# Designing a minibinder for a bacterial PepSY domain-containing protein

Target sequence: MSLKQGIVASAPKGKPISGKFEVEDGKLQLSVYTAKGGGFSEVVVDPRSGRVAKVEAIEGGEDLTAAKAQADAMTKAKTALGGAVDAAVKKNPGFRPVSVIAALKDGHPVADVTLIKGDELKTASERLD

Starting binder: MSEDERVRKIYRKFSYELKQSSSDDEKEELKEVMIKRFGKYNSKLAKLLAISLMLDIFEREDQ

Predicted complex (target, then binder):
Amino acid sequence: MSLKQGIVASAPKGKPISGKFEVEDGKLQLSVYTAKGGGFSEVVVDPRSGRVAKVEAIEGGEDLTAAKAQADAMTKAKTALGGAVDAAVKKNPGFRPVSVIAALKDGHPVADVTLIKGDELKTASERLD
Amino acid sequence: MSEDERVRKIYRKFSYELKQSSSDDEKEELKEVMIKRFGKYNSKLAKLLAISLMLDIFEREDQ
Repeated sequence: MSLKQGIVASAPKGKPISGKFEVEDGKLQLSVYTAKGGGFSEVVVDPRSGRVAKVEAIEGGEDLTAAKAQADAMTKAKTALGGAVDAAVKKNPGFRPVSVIAALKDGHPVADVTLIKGDELKTASERLD
Repeated sequence: MSEDERVRKIYRKFSYELKQSSSDDEKEELKEVMIKRFGKYNSKLAKLLAISLMLDIFEREDQ
């Protein structure tokens, strides 16, 4: 299952603002961060089934600060976060996307996509407007 | 040798061993060792390379 598929699966839980693969407790986990009703959540998607496994509120700390910045960028976006992941993949054949983060760059909303091929890393910045 | 160089060498070793593995049991044991080895590093590169190998394992299980 891909990063884009996880973003799509999480959308009923709120507007996606970032997503990443991570290793938690010895397992690959897919986390999509969402904004809904002035609050923020981490939506954990099971990478084998592609289904939402749990939803946890983001209540403070660095995670909340990051979510607010990501959501602010998405308020200015004209295209979906998942579309930017697709664009980054098309521009970088053979690379797999592992994270995407909405951000403002010079006042414009962008998606910063991290891609990996073997041990080779790339970052792509895709306009969201 | 820098930490990044050490982490990349670990990645290449596990990537090679994964290619040589012939059973699901061997791959599962390799996964456990790999996670412990990368877990000794608190760097972004180590976390990303662990993710890269985990994704390789997932894709092979789907084939």

Every structure and binding outcome here comes from computation, and nothing has been measured.

## Helix 3 and its neighbours

Is swapping the binder's serine 15 to glutamate and serine 52 to glutamine a predicted gain, loss or neutral change for binding?

Result: A gain, so this design becomes the template, the best so far and the base for further swaps. Position 15, in helix 1, makes no lasting target contact. In helix 3, Gln52 lies against target Ile116 and hydrogen-bonds with target Arg96 and Gly118, as serine does. These contacts leave the gain unexplained.

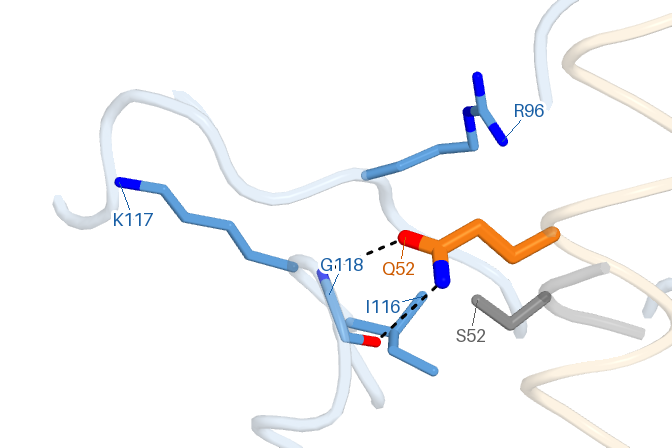
Serine 52 to glutamine near target Arg96, Ile116 and Gly118, with the old side chain gray, the new one orange and target residues blue. Throughout, dashed lines are the polar contacts of just the one model drawn; the text counts only contacts that most of the models share.

Would a design with aspartate 56 to leucine, phenylalanine 58 to aspartate and glutamate 59 to lysine beat the template?

Result: Probably not; it is predicted to fall short. Both salt bridges to target Arg96 disappear. Asp58 pairs with target Arg48, but gives up the ring's packing on target Leu28, Pro47 and Arg48, perhaps a poor trade.

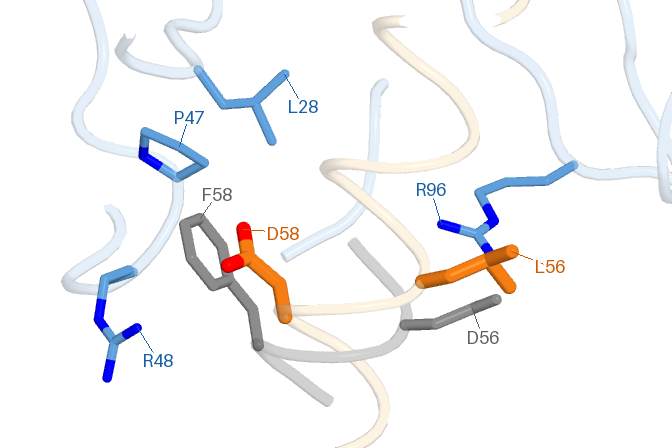
Phenylalanine 58 to aspartate and aspartate 56 to leucine, with target Leu28, Pro47, Arg48 and Arg96.

Are tyrosine 11 to leucine and glutamate 61 to isoleucine together positive, negative or null for affinity?

Result: Strongly negative, by prediction. In helix 1, Tyr11 covers the target's loop residues Gly118 and Asp119, whereas leucine reaches only Asp119. Uncharged Ile61 cannot keep the salt bridge to target Arg48. Either loss could matter.

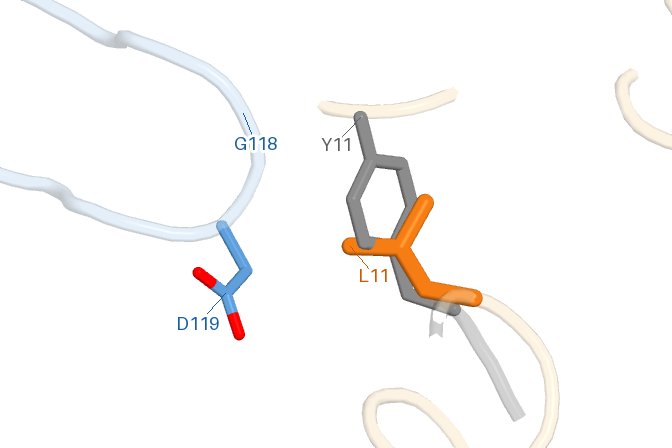
Tyrosine 11 to leucine, with target Gly118 and Asp119.

## The middle of helix 3

Assume leucine 48 to asparagine, isoleucine 51 to valine and phenylalanine 58 to methionine are introduced. Does binding drop?

Result: No, it is predicted to rise, and the template takes all three swaps. Asn48 still meets target Val98 and Leu121, while the smaller Val51 keeps target Phe21 and trades Leu28 for Glu22. Flexible Met58 retains the ring's partners, and binder Asp62 gains a salt bridge to target Arg48. The helix may sit more comfortably, though no single swap can be credited.

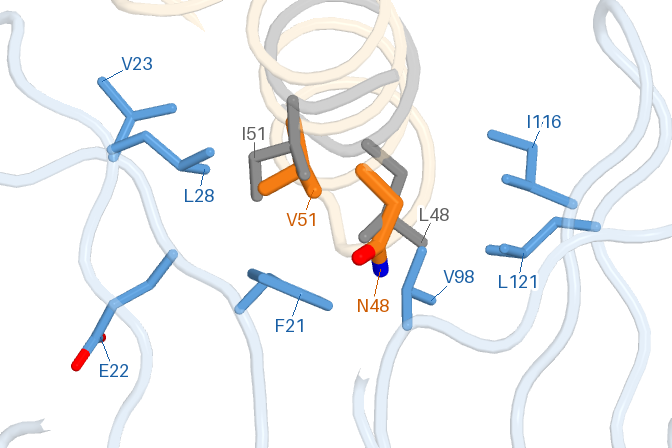
Isoleucine 51 to valine and leucine 48 to asparagine, with target Phe21, Glu22, Leu28, Val98 and Leu121.

Does swapping arginine 8 to alanine and valine 51 to isoleucine damage the interface?

Result: Yes, predicted binding suffers. Alanine is too short to keep Arg8's packing and backbone hydrogen bond at target Asp119. Ile51 shifts from target Glu22 back to Leu28, and either change may be responsible.

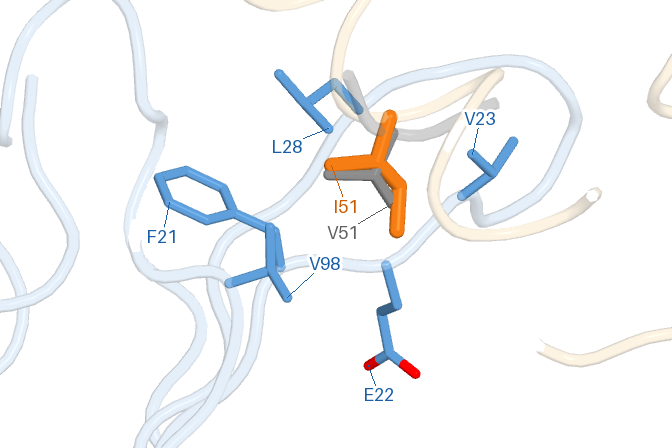
Valine 51 to isoleucine, with target Phe21, Glu22 and Leu28.

Suppose only improvements are worth building. Does a design with tyrosine 11 to phenylalanine, leucine 45 to methionine and glutamine 52 to lysine qualify?

Result: It doesn't; predicted binding goes down. Phe11 and Met45 keep their predecessors' packing. Lys52 loses the hydrogen bond to target Gly118 and lies against target Arg96, where like charges may repel. Binder Asp56 also loses its salt bridge to that arginine.

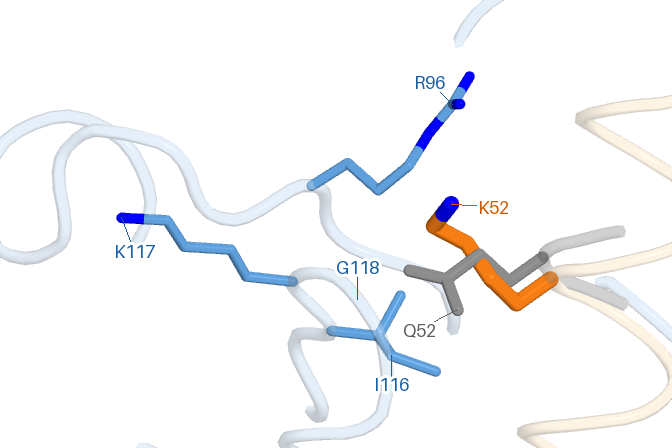
Glutamine 52 to lysine, with target Arg96, Ile116 and Gly118.

How would you label leucine 45 to histidine, leucine 49 to proline and glutamine 52 to tryptophan: gain, loss or neutral?

Result: A large predicted loss. The original residues cover target Leu121, Ile116 and Asp119, but the new design cannot be placed reliably on the target. Proline may disrupt helix 3, and tryptophan may crowd the site.

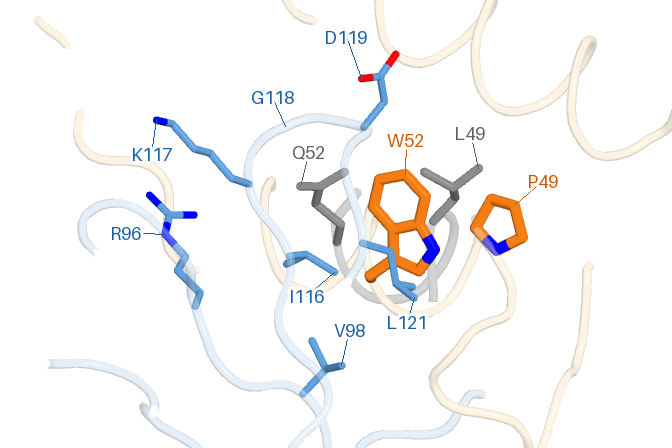
Glutamine 52 to tryptophan and leucine 49 to proline, with target Ile116, Gly118 and Asp119.

## Across the binding face

If built, would a design with tyrosine 11 to tryptophan, arginine 12 to glutamate and methionine 58 to leucine outdo the template?

Result: Probably not; they are predicted to be even, so the template stays. Trp11 still covers target Gly118 and Asp119, and Leu58 keeps target Pro47 and Arg48 but loses Leu28. Glu12 replaces a salt bridge to target Asp119 with a like charge, which suggests that bridge is dispensable unless another swap compensates.

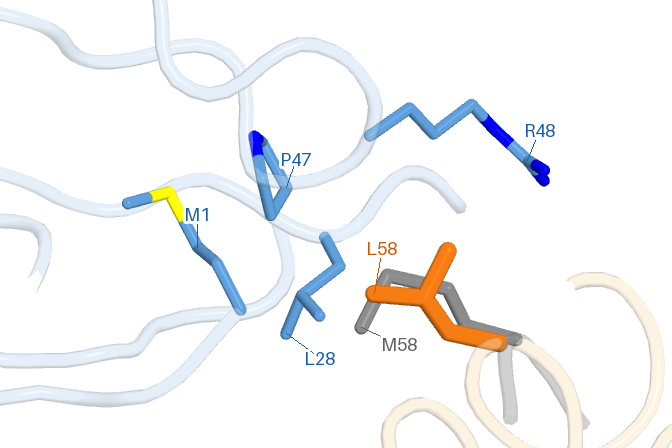
Methionine 58 to leucine, with target Leu28, Pro47 and Arg48.

How do alanine 50 to histidine and aspartate 56 to leucine rate for affinity?

Result: Positive in the prediction, and both join the template. His50 rests on target Val23, which alanine only grazes, and binder Lys44 gains a hydrogen bond to target Thr123. These additions may outweigh the loss of Asp56's salt bridge to target Arg96 and Gln52's bond to target Gly118. Leu56 also appears in the second design, so it need not be the culprit there.

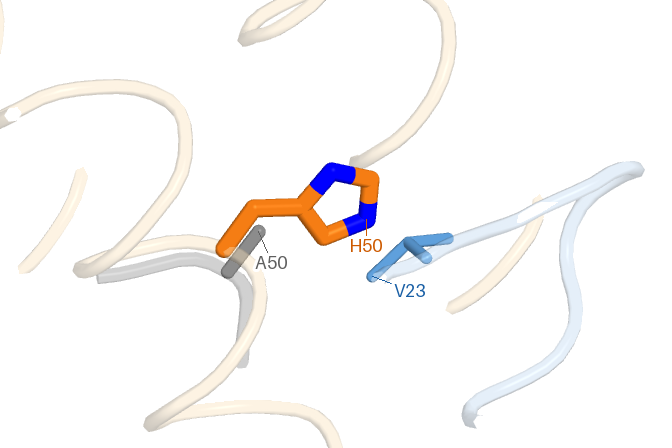
Alanine 50 to histidine, with target Val23.

With tyrosine 11 to lysine and asparagine 48 to isoleucine, is binding expected to fall?

Result: Yes, it is predicted to drop. Lys11 keeps a hydrogen bond to the backbone of target Gly118 but loses the ring's packing. Ile48 adds target Val98 and Ile116 to its Leu121 contact, so extra hydrophobic contact does not guarantee a better design.

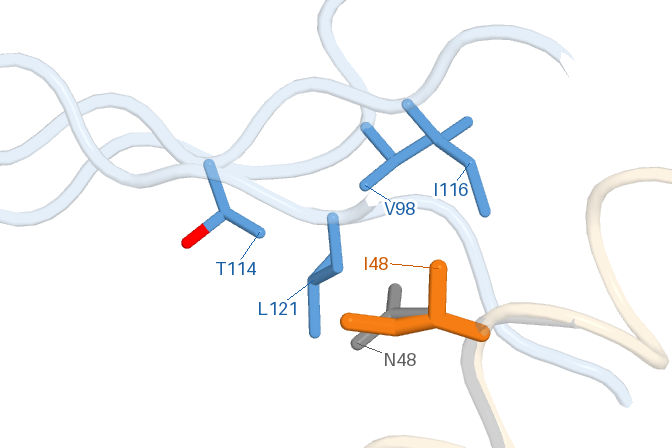
Asparagine 48 to isoleucine, with target Val98, Ile116 and Leu121.

Can you tell whether valine 51 to methionine and methionine 58 to alanine harm the interface?

Result: Yes, modelled binding suffers badly. Met51 reaches further, to target Val98, but Ala58 leaves target Pro47 and Arg48 and only brushes Leu28. Binder Lys44 also loses its hydrogen bonds. Crowding at 51 and a gap at 58 are both plausible causes.

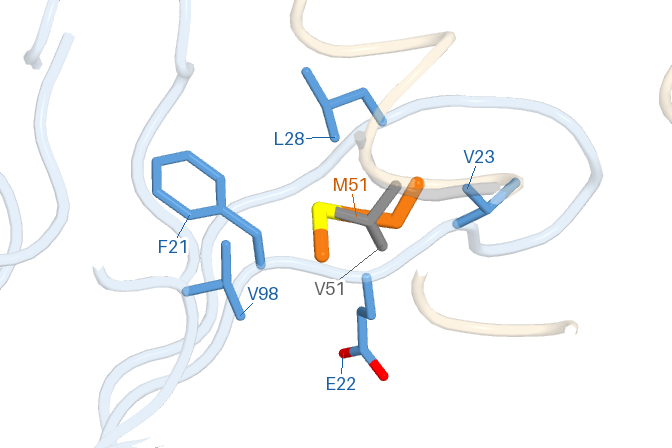
Valine 51 to methionine, with target Phe21, Glu22 and Val98.

On a budget reserved for better binders, do isoleucine 10 to leucine and histidine 50 to leucine qualify?

Result: They don't; predicted binding is flat. Position 10 stays away from the target, and Leu50 meets target Val23 as histidine does. Reaching that valine seems to matter more than having a ring.

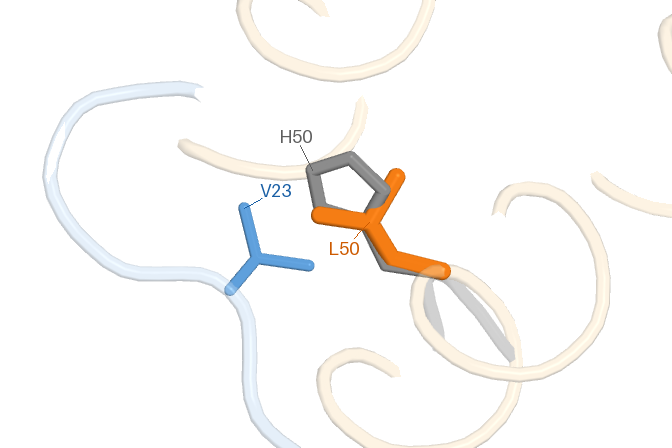
Histidine 50 to leucine, with target Val23.

## The target's Asp119 loop and flanking strands

Do tyrosine 11 to histidine and lysine 44 to glycine amount to a gain, a loss or neither?

Result: A predicted loss. His11 stays against target Gly118 and Asp119 but drops tyrosine's hydrogen bond. Glycine gives up Lys44's bonds to target Thr114 and Thr123, and may also loosen helix 3.

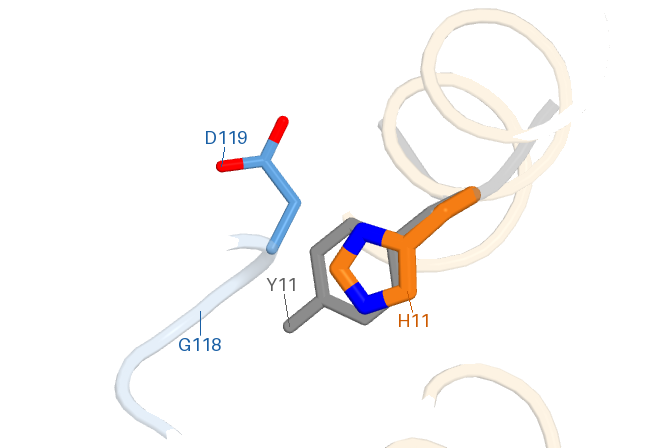
Tyrosine 11 to histidine, with target Gly118 and Asp119.

Would arginine 8 to lysine and arginine 12 to tryptophan put a design ahead of the template?

Result: Probably not; the prediction has them even. Lys8 stays against target Asp119 without the backbone hydrogen bond. Trp12 replaces the salt bridge with packing on target Gly118 and Asp119 and a hydrogen bond to the latter, apparently a fair exchange.

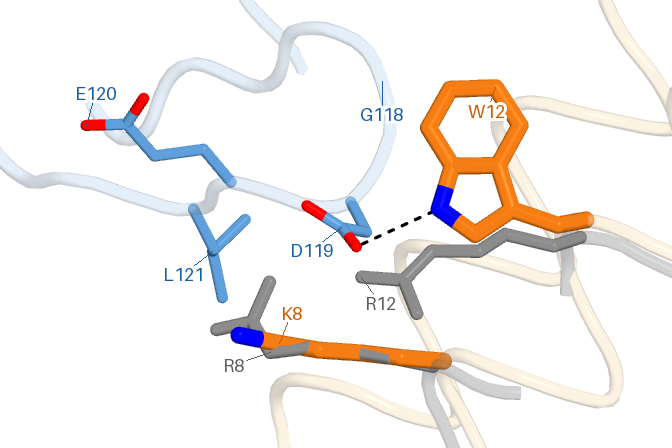
Arginine 12 to tryptophan and arginine 8 to lysine, with target Gly118 and Asp119.

Is arginine 8 to lysine with lysine 44 to phenylalanine positive, negative or null for predicted affinity?

Result: Null, most likely. Lys8 again touches target Asp119. Phe44 cannot hydrogen-bond to the target's threonines, but lies across target Thr114 and Leu121, so nonpolar contact may stand in for those bonds.

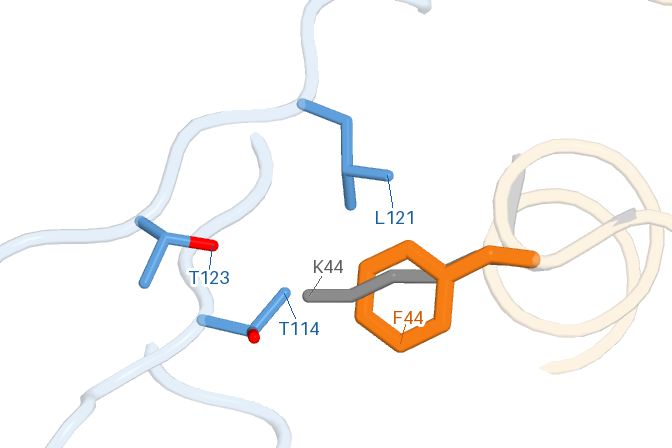
Lysine 44 to phenylalanine, with target Thr114, Leu121 and Thr123.

Suppose the swaps are leucine 49 to glutamate and glutamine 52 to glutamate. Does binding weaken?

Result: Yes, it is predicted to drop steeply. Glu52 gains a hydrogen bond to target Gly118, but Glu49 loses leucine's contact with target Asp119, and binder Lys44 leaves both threonines. Two negative charges are probably unwelcome against hydrophobic target Ile116 and near acidic Asp119.

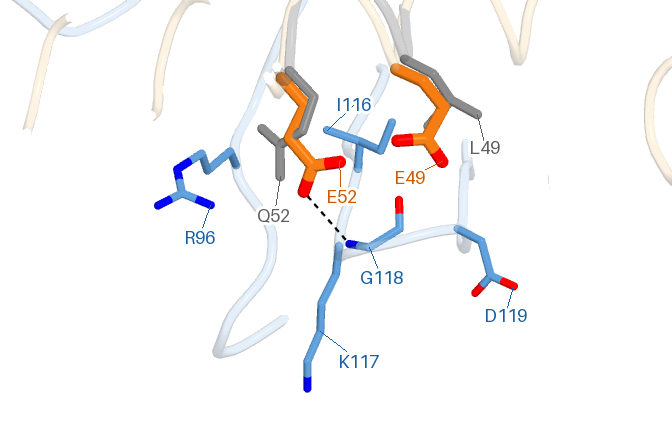
Glutamine 52 to glutamate and leucine 49 to glutamate, with target Ile116, Gly118 and Asp119.

Is the interface hurt by arginine 12 to histidine and aspartate 62 to glycine?

Result: No, binding is predicted to hold level. Salt bridges from these positions to target Asp119 and Arg48 vanish. His12 still hydrogen-bonds to Asp119, and binder Arg8 now pairs with it, which may compensate.

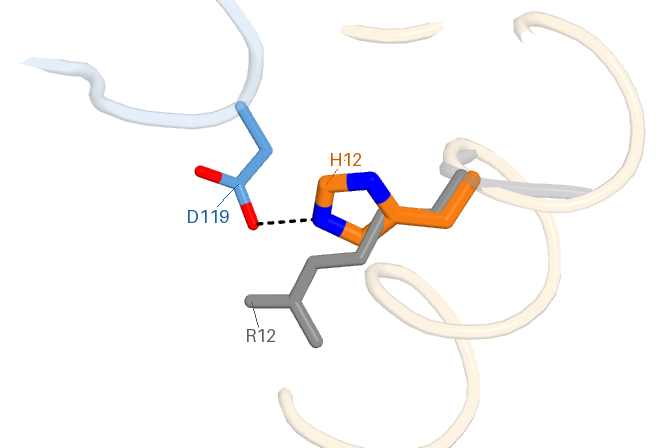
Arginine 12 to histidine, with target Asp119.

If only gains earn a place, do leucine 49 to isoleucine and methionine 54 to isoleucine earn one?

Result: They don't; predicted binding falls sharply. Ile49 keeps target Ile116 and Asp119, while Ile54 keeps target Leu28 but loses Lys27. Binder Ile35 and Lys44 slip off target Gly26 and Thr114. Isoleucine branches close to the backbone, which may alter how helix 3 sits.

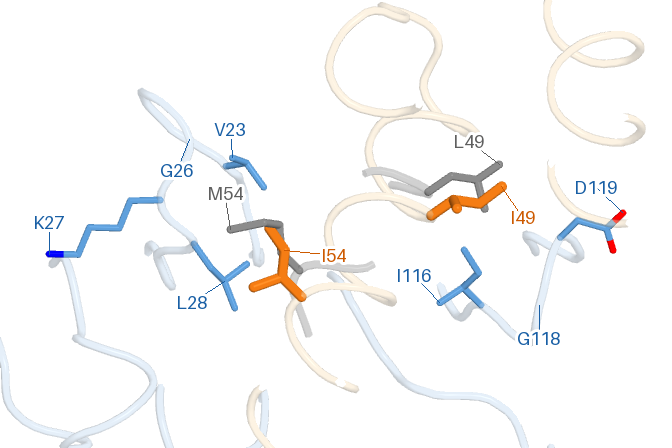
Leucine 49 to isoleucine and methionine 54 to isoleucine, with target Lys27, Leu28, Ile116 and Asp119.

Which label fits arginine 8 to lysine, isoleucine 35 to threonine and lysine 44 to phenylalanine: gain, loss or neutral?

Result: Neutral, as predicted against the template. Lys8 and Phe44 repeat their earlier contacts, while Thr35, in helix 2, mostly withdraws from target Gly26. Since the other two swaps are also neutral without it, that contact seems to contribute little.

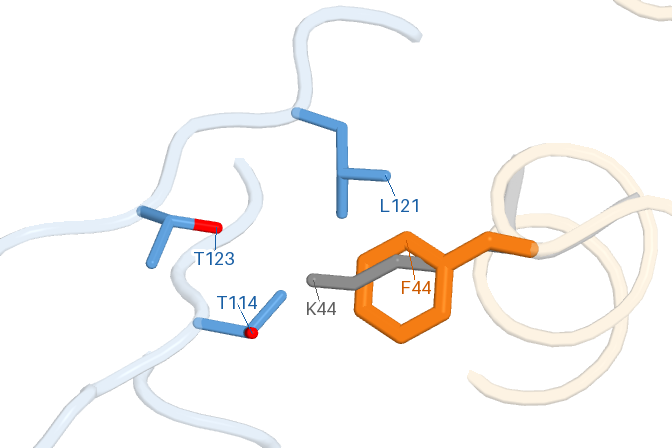
Lysine 44 to phenylalanine, with target Thr114, Leu121 and Thr123.

## The whole interface

The best design is the ninth, which carries Glu15, Asn48, His50, Val51, Gln52, Leu56 and Met58. It is predicted to bind far better than the start, with a confidently modelled interface.

Final binder: MSEDERVRKIYRKFEYELKQSSSDDEKEELKEVMIKRFGKYNSKLAKNLHVQLMLLIMEREDQ

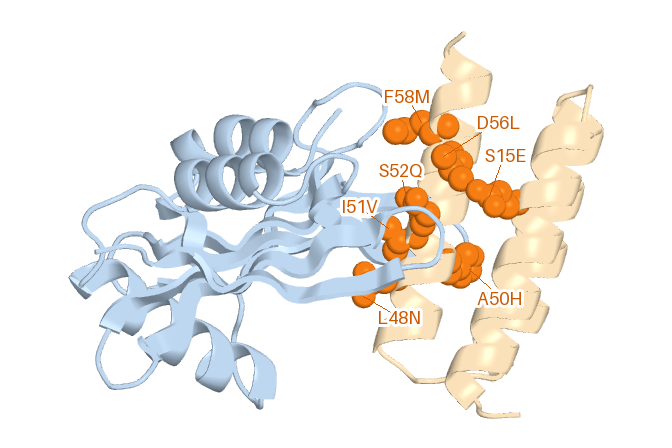
The final complex, with the target pale blue, the binder pale orange and side chains that differ from the start as orange spheres.

Because the swaps come in groups, preferences at single positions are inferences. The predictions favor a largely nonpolar helix 3: Leu45 on target Leu121, Leu49 on target Ile116, compact Val51 on target Phe21, and Met54 and the untested Leu55 on target Leu28. Position 50 appears to need histidine or leucine to reach target Val23, and 58 a sizeable hydrophobic side chain against target Pro47 and Arg48. Uncharged, polar Asn48 and Gln52 fit among them.

At the target's Gly118 and Asp119 loop, the predictions favor tyrosine or tryptophan at binder position 11 and arginine or lysine at 8. Position 44 accepts lysine or phenylalanine against target Thr114. Glu59 and Glu61 seem worth keeping opposite target Arg96 and Arg48, whereas the salt bridges from 12, 56 and 62 look expendable.

The predictions argue against proline in helix 3, charges at 49 and 52, isoleucine at both 49 and 54, and cutting 8, 44 or 58 down to alanine or glycine.